Minibinder variants against RNA polymerase subunit sigma-24

The target is RNA polymerase subunit sigma-24 from Chromobacteriaceae, or possibly one domain of it. Its site is largely helical, combining nonpolar side chains with charged ones and a short connecting loop.

Target sequence: MLLDNLARLRRYARVLERNAAHADDLVQDTLESAWRNWRQWRPGSDIRPWLFGIMHNRHVDHVRRNRPPCELSGEEWTQLAVPPAHERELRLRDLDRAISRLPEEQREVLLLVVVEEMRYQDAAKTLGLAVGTVMSRLHRGRERLRQLMVEYGGAEP

Starting minibinder, 63 residues: SFAGLTPDEARAEHRRLREALAAAEGEEAQRAMLDLIDFRIDHPDLVPEGEPEPFELWRRRRQ

The two are predicted to dock like this:
């Protein structure tokens, strides 16, 4: 059950944490919390809102208590500047880059509602938000993403 | 806009958009993602049929 959702948890963790090691830590924290609290999940129900809710709460606690991810240098990652040998890979990188530039709250809503295909109410419960806030963040995320995709090759404002 | 579709038409269009994202490259992938967002805005109560997620397919291409 929990392991069947590992890929989904990793996806959500990468939306929340840009550093891969920190994202992996968040996944582990989420699984440990889920294991300790498994009796709170109703058997037969969709486990995703419950798991993502745990991860969201763990992340919020981390942000509130912790510092920016400055422990890992980004130098090694930026030194992987691979020449664009494949247009297909470059275009996929552009979409990922555009999504990563959205505010975190908009990335979360896009993932939960569009990618994970959660009902708005379930996404709202997962995030501790009103449904209207989920809707407004989705609208803003859509508009911001459209702008970033148009401007991806231009100068930064 | 995706307004005005019957439930069966909406599910069919949703499947088409997911498949388009999975098959799309470059600019088509960008458009397909924006269309999926627009679709979900127009159909907030749609209950998906449990098809593979577009993000999973999109992420596999990146790696």
């Amino acid at each position: 059950m929990l392991l069947d959702n590992l890929a989904r948890l990793r996806r959500y963790a990468r939306v929340l944490e840009r550093n891969a090691a920190h994202a992996d830590d968040l996944v582990q924290d989420t699984l440990e919390s889920a294991w300790r609290n498994w009796r709170q999940w109703r058997p037969g129900s969709d486990i995703r809102p419950w798991l993502f809710g745990i991860m969201h709460n763990r992340h919020v606690d981390h942000v509130r208590r912790n510092r920016p991810p400055c422990e890992l240098s980004g130098e090694e990652w930026t030194q992987l500047a691979v020449p664009p040998a494949h247009e297909r890979e470059l275009r996929l990188r552009d979409l990922d880059r555009a999504i990563s530039r959205l505010p975190e709250e908009q990335r979360e809503v896009l993932l939960l509602v569009v990618v994970e295909e959660m009902r708005y109410q379930d996404a709202a419960k997962t995030l501790g938000l009103a449904v209207g806030t989920v809707m407004s963040r989705l609208h803003r995320g859509r508009e911001r993403l459209r702008q970033l995709m148009v401007e991806y090759g231009g100068a930064e404002p | 806009s995706f307004a005005g579709l019957t439930p069966d038409e909406a599910r069919a269009e949703h499947r088409r958009l997911r498949e388009a994202l999975a098959a799309a490259e470059g600019e088509e992938a960008q458009r397909a993602m924006l269309d999926l967002i627009d679709f979900r805005i127009d159909h907030p109560d749609l209950v998906p049929e449990g098809e593979p997620e577009p993000f999973e397919l999109w992420r596999r291409r990146r790696q």

The structures and binding effects described here, however plausible, are predictions rather than measurements. Each candidate is made from the incumbent, the best design so far, and compared with it. Mutated residues belong to the binder, and the partners they contact belong to the target.

1. Problem: Loop residue Glu53 grazes target Arg8 and Val115, while Arg62 in helix 3 has no lasting partner. Is E53D+R62N predicted to bind more tightly or loosely than the start? Solution: Far more tightly, and it becomes the incumbent. The binder shifts, and Asp53 forms salt bridges with Arg8 and Arg48, probably outweighing its proximity to Glu116. Asn62 only brushes Arg88, though neither mutation is tested alone.

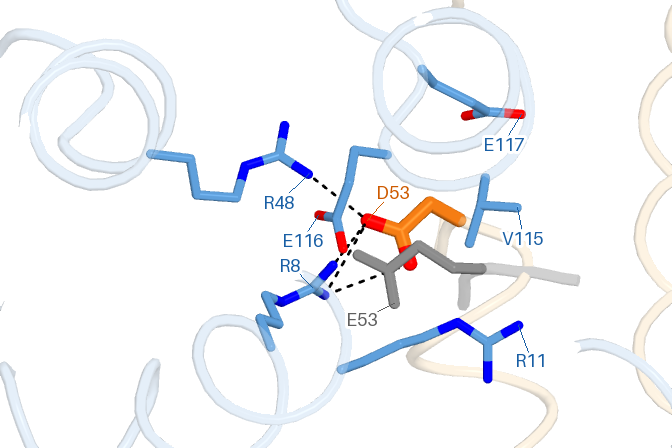
E53D near target Arg8, Arg48 and Glu116, with the old side chain gray, the new one orange and target residues blue. Each close-up shows one of several predicted models, with close polar atoms joined by dashes; only those that persist from model to model count as bonds in the text.

2. Problem: Gln30 in helix 2 rests against target Ala98 and Met149, and Pro54 in helix 3 against Val115 and Glu117. Is predicted binding preserved, improved or reduced following Q30F+P54Y? Solution: Greatly reduced. No reliable binding arrangement emerges, so there are no contacts to explain the loss.

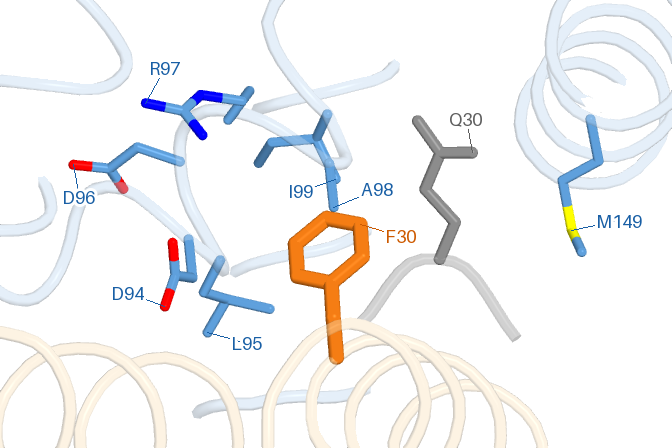
Q30F overlaid on the incumbent's pose, near target Leu95, Ala98 and Met149.

3. Problem: Leu21 in helix 1 touches target Leu95, while Gln30 and Pro54 sit as just described. Would you expect L21F+Q30F+P54Y to be a better binder than the incumbent? Solution: Yes, it is predicted to be better, and all three mutations carry forward. Phe21 retains Leu95, Phe30 nestles among Asp94, Leu95, Ala98, Met149 and Tyr152, and Tyr54 hydrogen-bonds to the Val114 backbone. Only L21F separates this candidate from the previous one, so Phe21 may favor a shifted pose that accommodates the other rings.

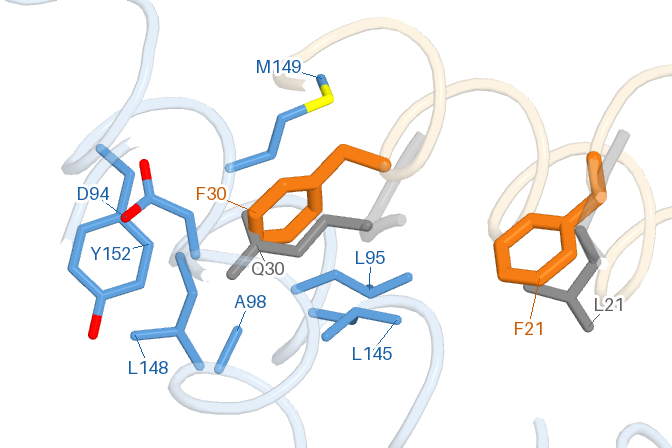
Q30F and L21F with target Leu95, Ala98, Met149 and Tyr152.

4. Problem: Loop residue Pro48 lies against target Glu117, and Tyr54 bonds to the Val114 backbone. Is P48F+Y54P modelled as a tighter or looser binder? Solution: Looser. Phe48 still meets Glu117, but Pro54 has no persistent contact. The lost hydrogen bond is a plausible cause, although replacing Pro48 could also slacken the loop.

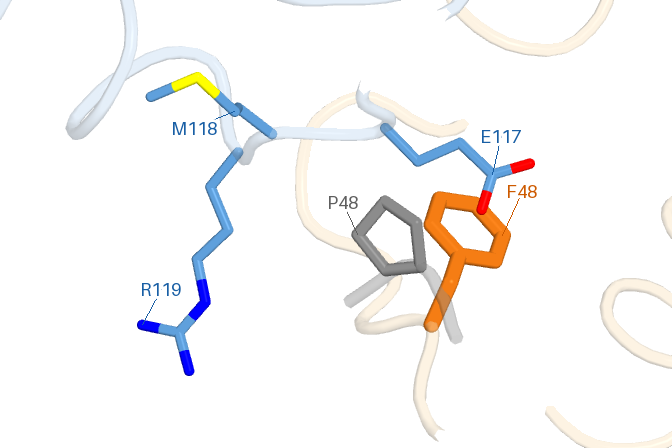
P48F beside target Glu117, Met118 and Arg119.

5. Problem: Leu34 in helix 2 contacts target Leu145, Arg146 and Met149, loop residue Glu49 skims Glu117, and Phe55 in helix 3 meets Ile99 and Val115. What happens to predicted binding following L34H+E49D+F55L? Solution: It falls sharply, leaving no dependable pose. Polar histidine may suit its largely nonpolar surroundings poorly, and leucine may underfill the space at position 55.

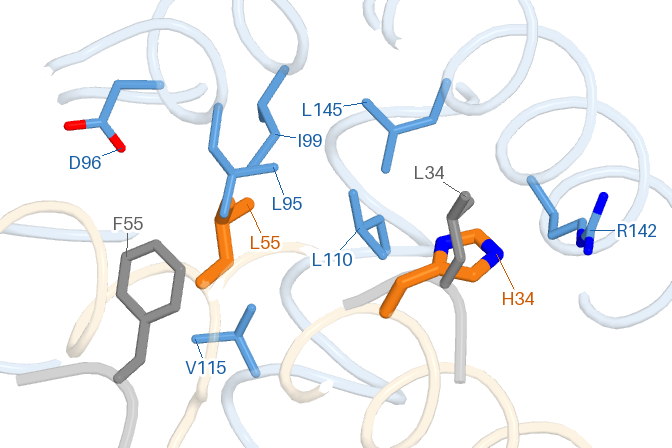
L34H and F55L overlaid on the incumbent's pose, near target Ile99, Val115 and Leu145.

6. Problem: Phe30 occupies the patch around target Leu95, Ala98 and Met149, and Phe55 covers Ile99 and Val115. Is F30Y+F55N expected to bind better than the incumbent? Solution: No, much worse. The binder moves, Tyr30 keeps only Met149, and Asn55 has no steady partner. Both mutations add polarity where nonpolar packing seems to matter.

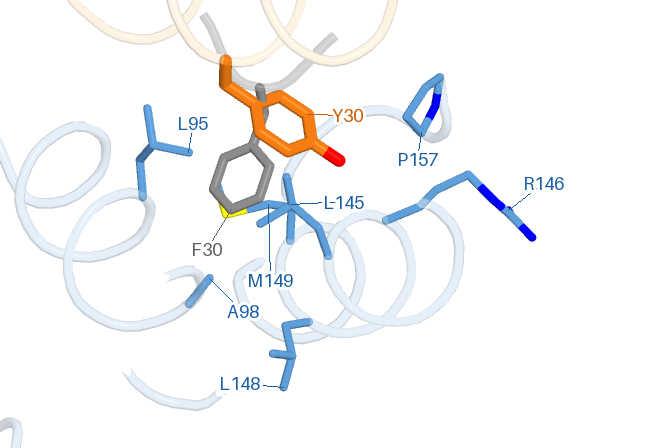
F30Y among target Leu95, Ala98 and Met149.

7. Problem: Ile37 in helix 2 sits among target Leu110, Val114, Leu138 and Arg142, while Phe55 meets Ile99 and Val115. Is I37D+F55S predicted to be tighter or looser? Solution: Far looser, with no credible placement. Burying aspartate among hydrophobic groups is probably costly, and little serine is unlikely to replace a ring's packing.

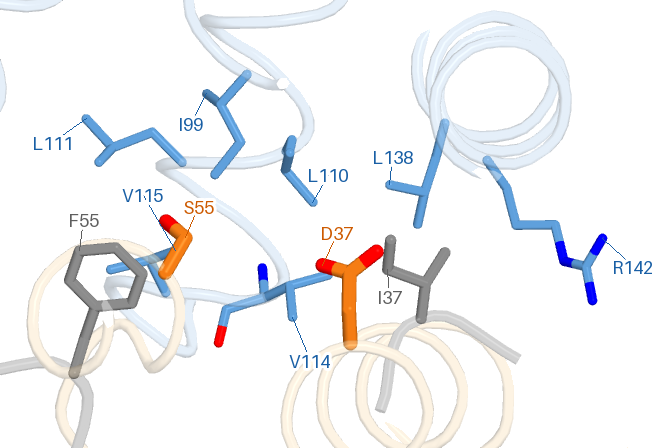
I37D and F55S overlaid on the incumbent's pose, near target Leu110, Val115 and Leu138.

8. Problem: Along helix 2, Met33 touches target Leu95, Ile37 fills the Leu110 and Leu138 patch, and Asp38 pairs with Arg142. Is computed binding preserved, improved or reduced following M33V+I37Y+D38Y? Solution: Severely reduced, and the pose is uncertain. Crowding by Tyr37, loss of the salt bridge and valine's weak helix preference could each contribute.

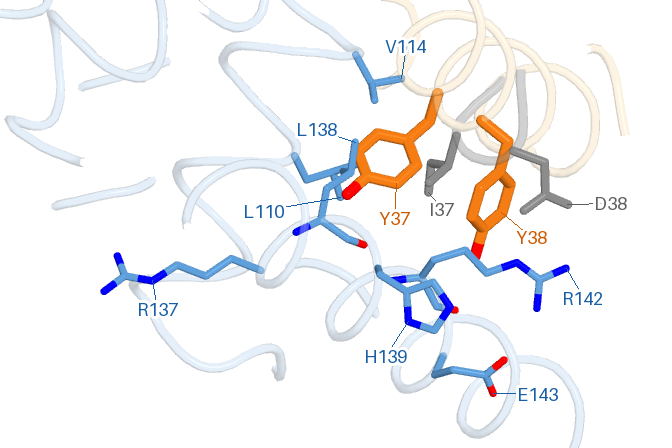
I37Y and D38Y overlaid on the incumbent's pose, near target Leu110, Leu138 and Arg142.

9. Problem: Met33 leans on target Leu95, and Asp38 forms a salt bridge with Arg142. Does M33D+D38E make a better predicted binder? Solution: No, a far poorer one, without a trustworthy pose. Glu38 conserves the charge, so suspicion falls on placing Asp33 beside a leucine, though glutamate's extra length may also matter.

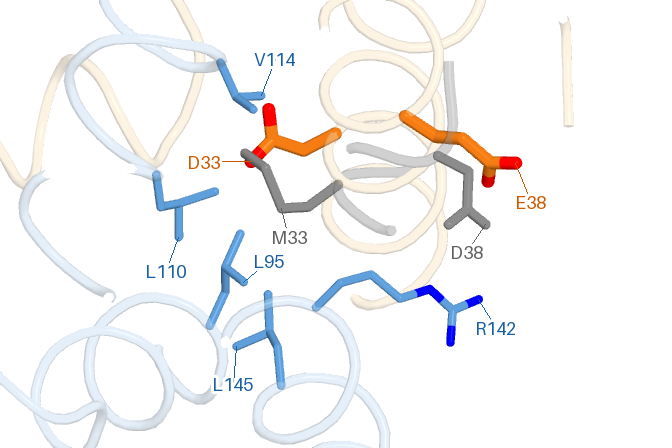
M33D and D38E overlaid on the incumbent's pose, near target Leu95 and Arg142.

10. Problem: In helix 3, Glu56 brushes target Arg11, and Arg59 forms a salt bridge with Asp96. Is E56H+R59A expected to bind more tightly or loosely? Solution: Much more loosely, and the binder cannot be placed reliably. Alanine cannot pair with Asp96, which may explain the loss, but His56 could share the blame.

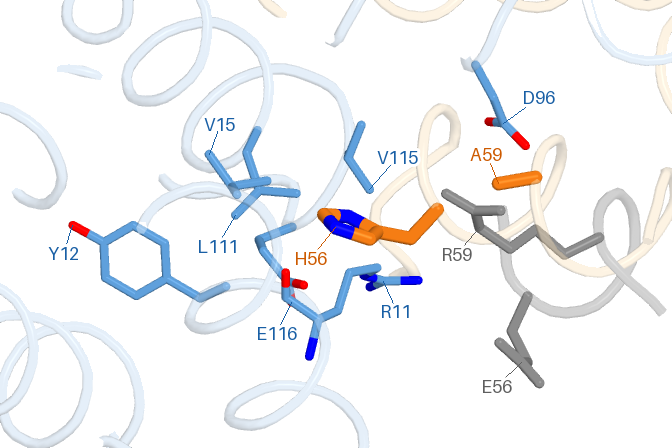
R59A and E56H overlaid on the incumbent's pose, near target Arg11 and Asp96.

11. Problem: Met33 contacts target Leu95, while loop residues Glu51 and Asp53 pair with Arg8 and Arg11, respectively. How does predicted binding respond to M33Y+E51S+D53Q? Solution: It is reduced. Tyr33 reaches Leu95, Ile99, Val114 and Leu145, but Ser51 loses contact and Gln53 merely grazes Asp122. The pose shifts, and binder Arg59 also parts from Asp96, so lost salt bridges probably outweigh the added packing.

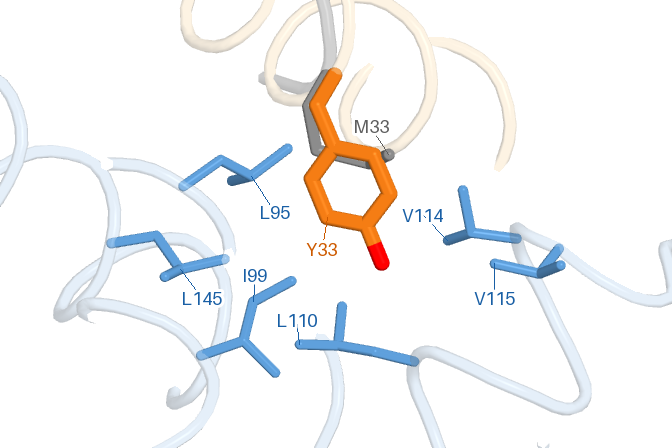
M33Y among target Leu95, Ile99, Val114 and Leu145.

12. Problem: In helix 1, His14 lightly touches target Glu117, and Arg18 forms a salt bridge with it. Would you expect H14N+R18D to outperform the incumbent? Solution: No, its predicted binding is far poorer. Asn14 remains marginal, while Asp18 lies near Glu117 in an altered pose. Attraction has likely turned into repulsion.

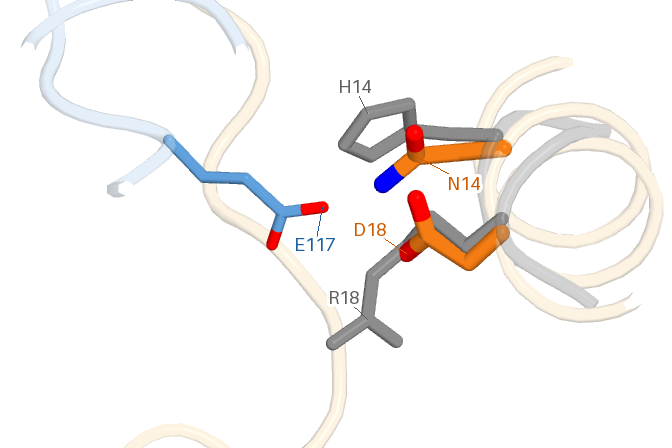
R18D and H14N beside target Glu117.

13. Problem: Glu27 in helix 2 skims target Gly153, and loop residue Val47 rests on Arg119. Is E27L+V47W a tighter or looser binder? Solution: Neither; predicted affinity is about the same, and the incumbent stays. Leu27 meets Gly154 and Trp47 keeps Arg119, suggesting that these peripheral positions tolerate quite different side chains.

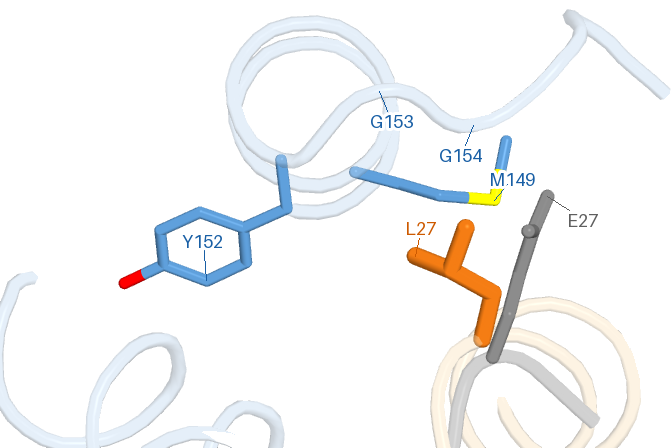
E27L near target Gly153 and Gly154.

14. Problem: Arg31 in helix 2 grazes target Met149, Asp53 touches Arg8 and pairs with Arg11, and Phe55 covers Ile99 and Val115. Is modelled binding preserved, improved or reduced following R31D+D53N+F55Y? Solution: Reduced. Asp31 still grazes Met149, Asn53 touches Arg11 and hydrogen-bonds to the Val115 backbone, and Tyr55 keeps the packing while bonding to Asp96. The new hydrogen bonds may not repay the lost salt bridge.

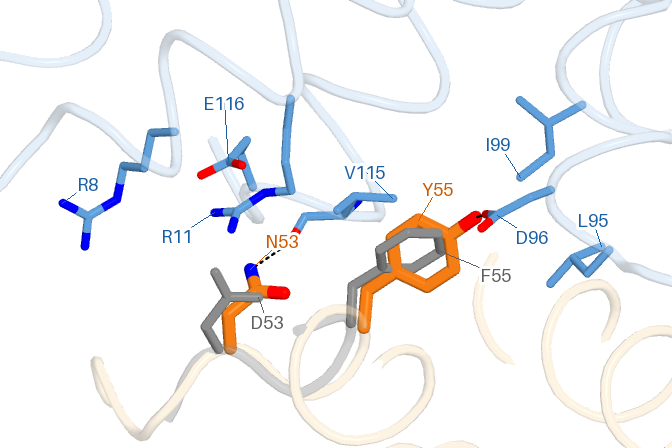
F55Y and D53N with target Arg11, Asp96 and Val115.

15. Problem: Phe30 spans the patch from target Leu95 to Tyr152, and Glu49 just reaches Glu117. Is F30R+E49R predicted to be the better binder? Solution: No, it is far poorer. The pose changes, Arg30 holds only Met149, and Arg49 finds no lasting partner. A flexible, charged side chain seems a poor substitute for the ring at position 30.

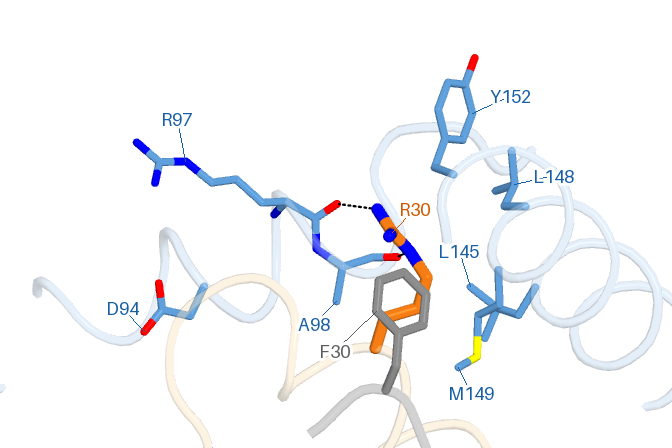
F30R near target Ala98, Met149 and Tyr152.

16. Problem: Ala32 in helix 2 has no steady target contact, and loop residue Leu46 brushes Arg119. Is A32L+L46H computed to bind more tightly or loosely? Solution: More tightly, and it becomes the incumbent. Neither new residue consistently touches the target, so the contacts do not explain the gain.

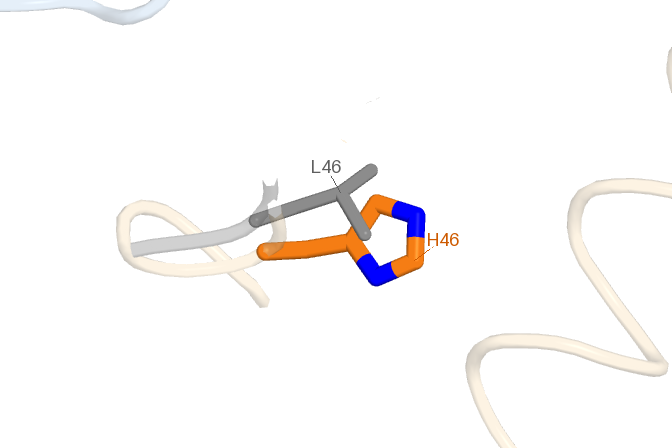
L46H, with no target residue near enough to draw.

17. Problem: Asp38 pairs with target Arg142, and Pro48 lies against Glu117. Is predicted binding preserved, improved or reduced following D38M+P48Q? Solution: Greatly reduced, with no convincing pose. Methionine cannot form the salt bridge and glutamine may make the loop more flexible, but their effects are not separated.

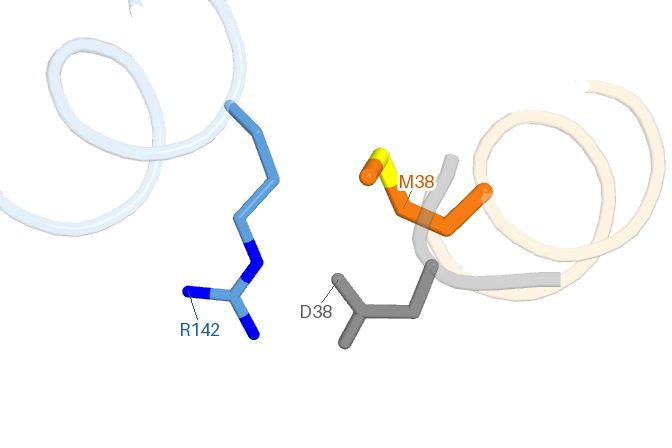
D38M overlaid on the incumbent's pose, beside target Arg142.

The best design overall is candidate 16, which carries L21F+Q30F+A32L+L46H+E53D+P54Y+R62N. It is predicted to bind far better than the start, and its interface is modelled with confidence.

Final sequence: SFAGLTPDEARAEHRRLREAFAAAEGEEAFRLMLDLIDFRIDHPDHVPEGEPDYFELWRRRNQ

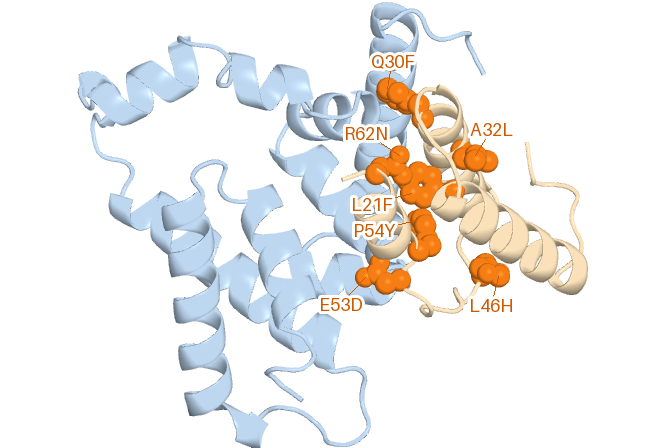
The final complex, with the target pale blue, the binder pale orange and side chains that differ from the start as orange spheres.

The predictions favor a binder with a nonpolar face on helix 2. There, Phe30 lies among target Leu95, Ala98, Leu145, Leu148, Met149 and Tyr152, while binder Met33, Leu34, Ile37 and Ile41 extend the packing toward target Leu138. Aromatic side chains flank this face: binder Phe21 and Trp58 meet Leu95, Phe55 meets Val115, and Tyr54 bonds to the Val114 backbone. The Phe30 and Tyr54 pair is favored only when accompanied by Phe21.

Around that core, the predictions favor complementary charges: binder Arg18 opposite Glu117, Asp38 opposite Arg142, Asp53 opposite Arg8 and Arg11, and Arg59 opposite Asp96. Binder positions 27 and 47 appear more forgiving. The changes to avoid are those that remove or reverse these paired charges, put tyrosine or arginine at 30, add polarity at 33, 34 or 37, or shrink the side chain at 55. Because the mutations come in groups, most of these preferences for single positions remain inferences.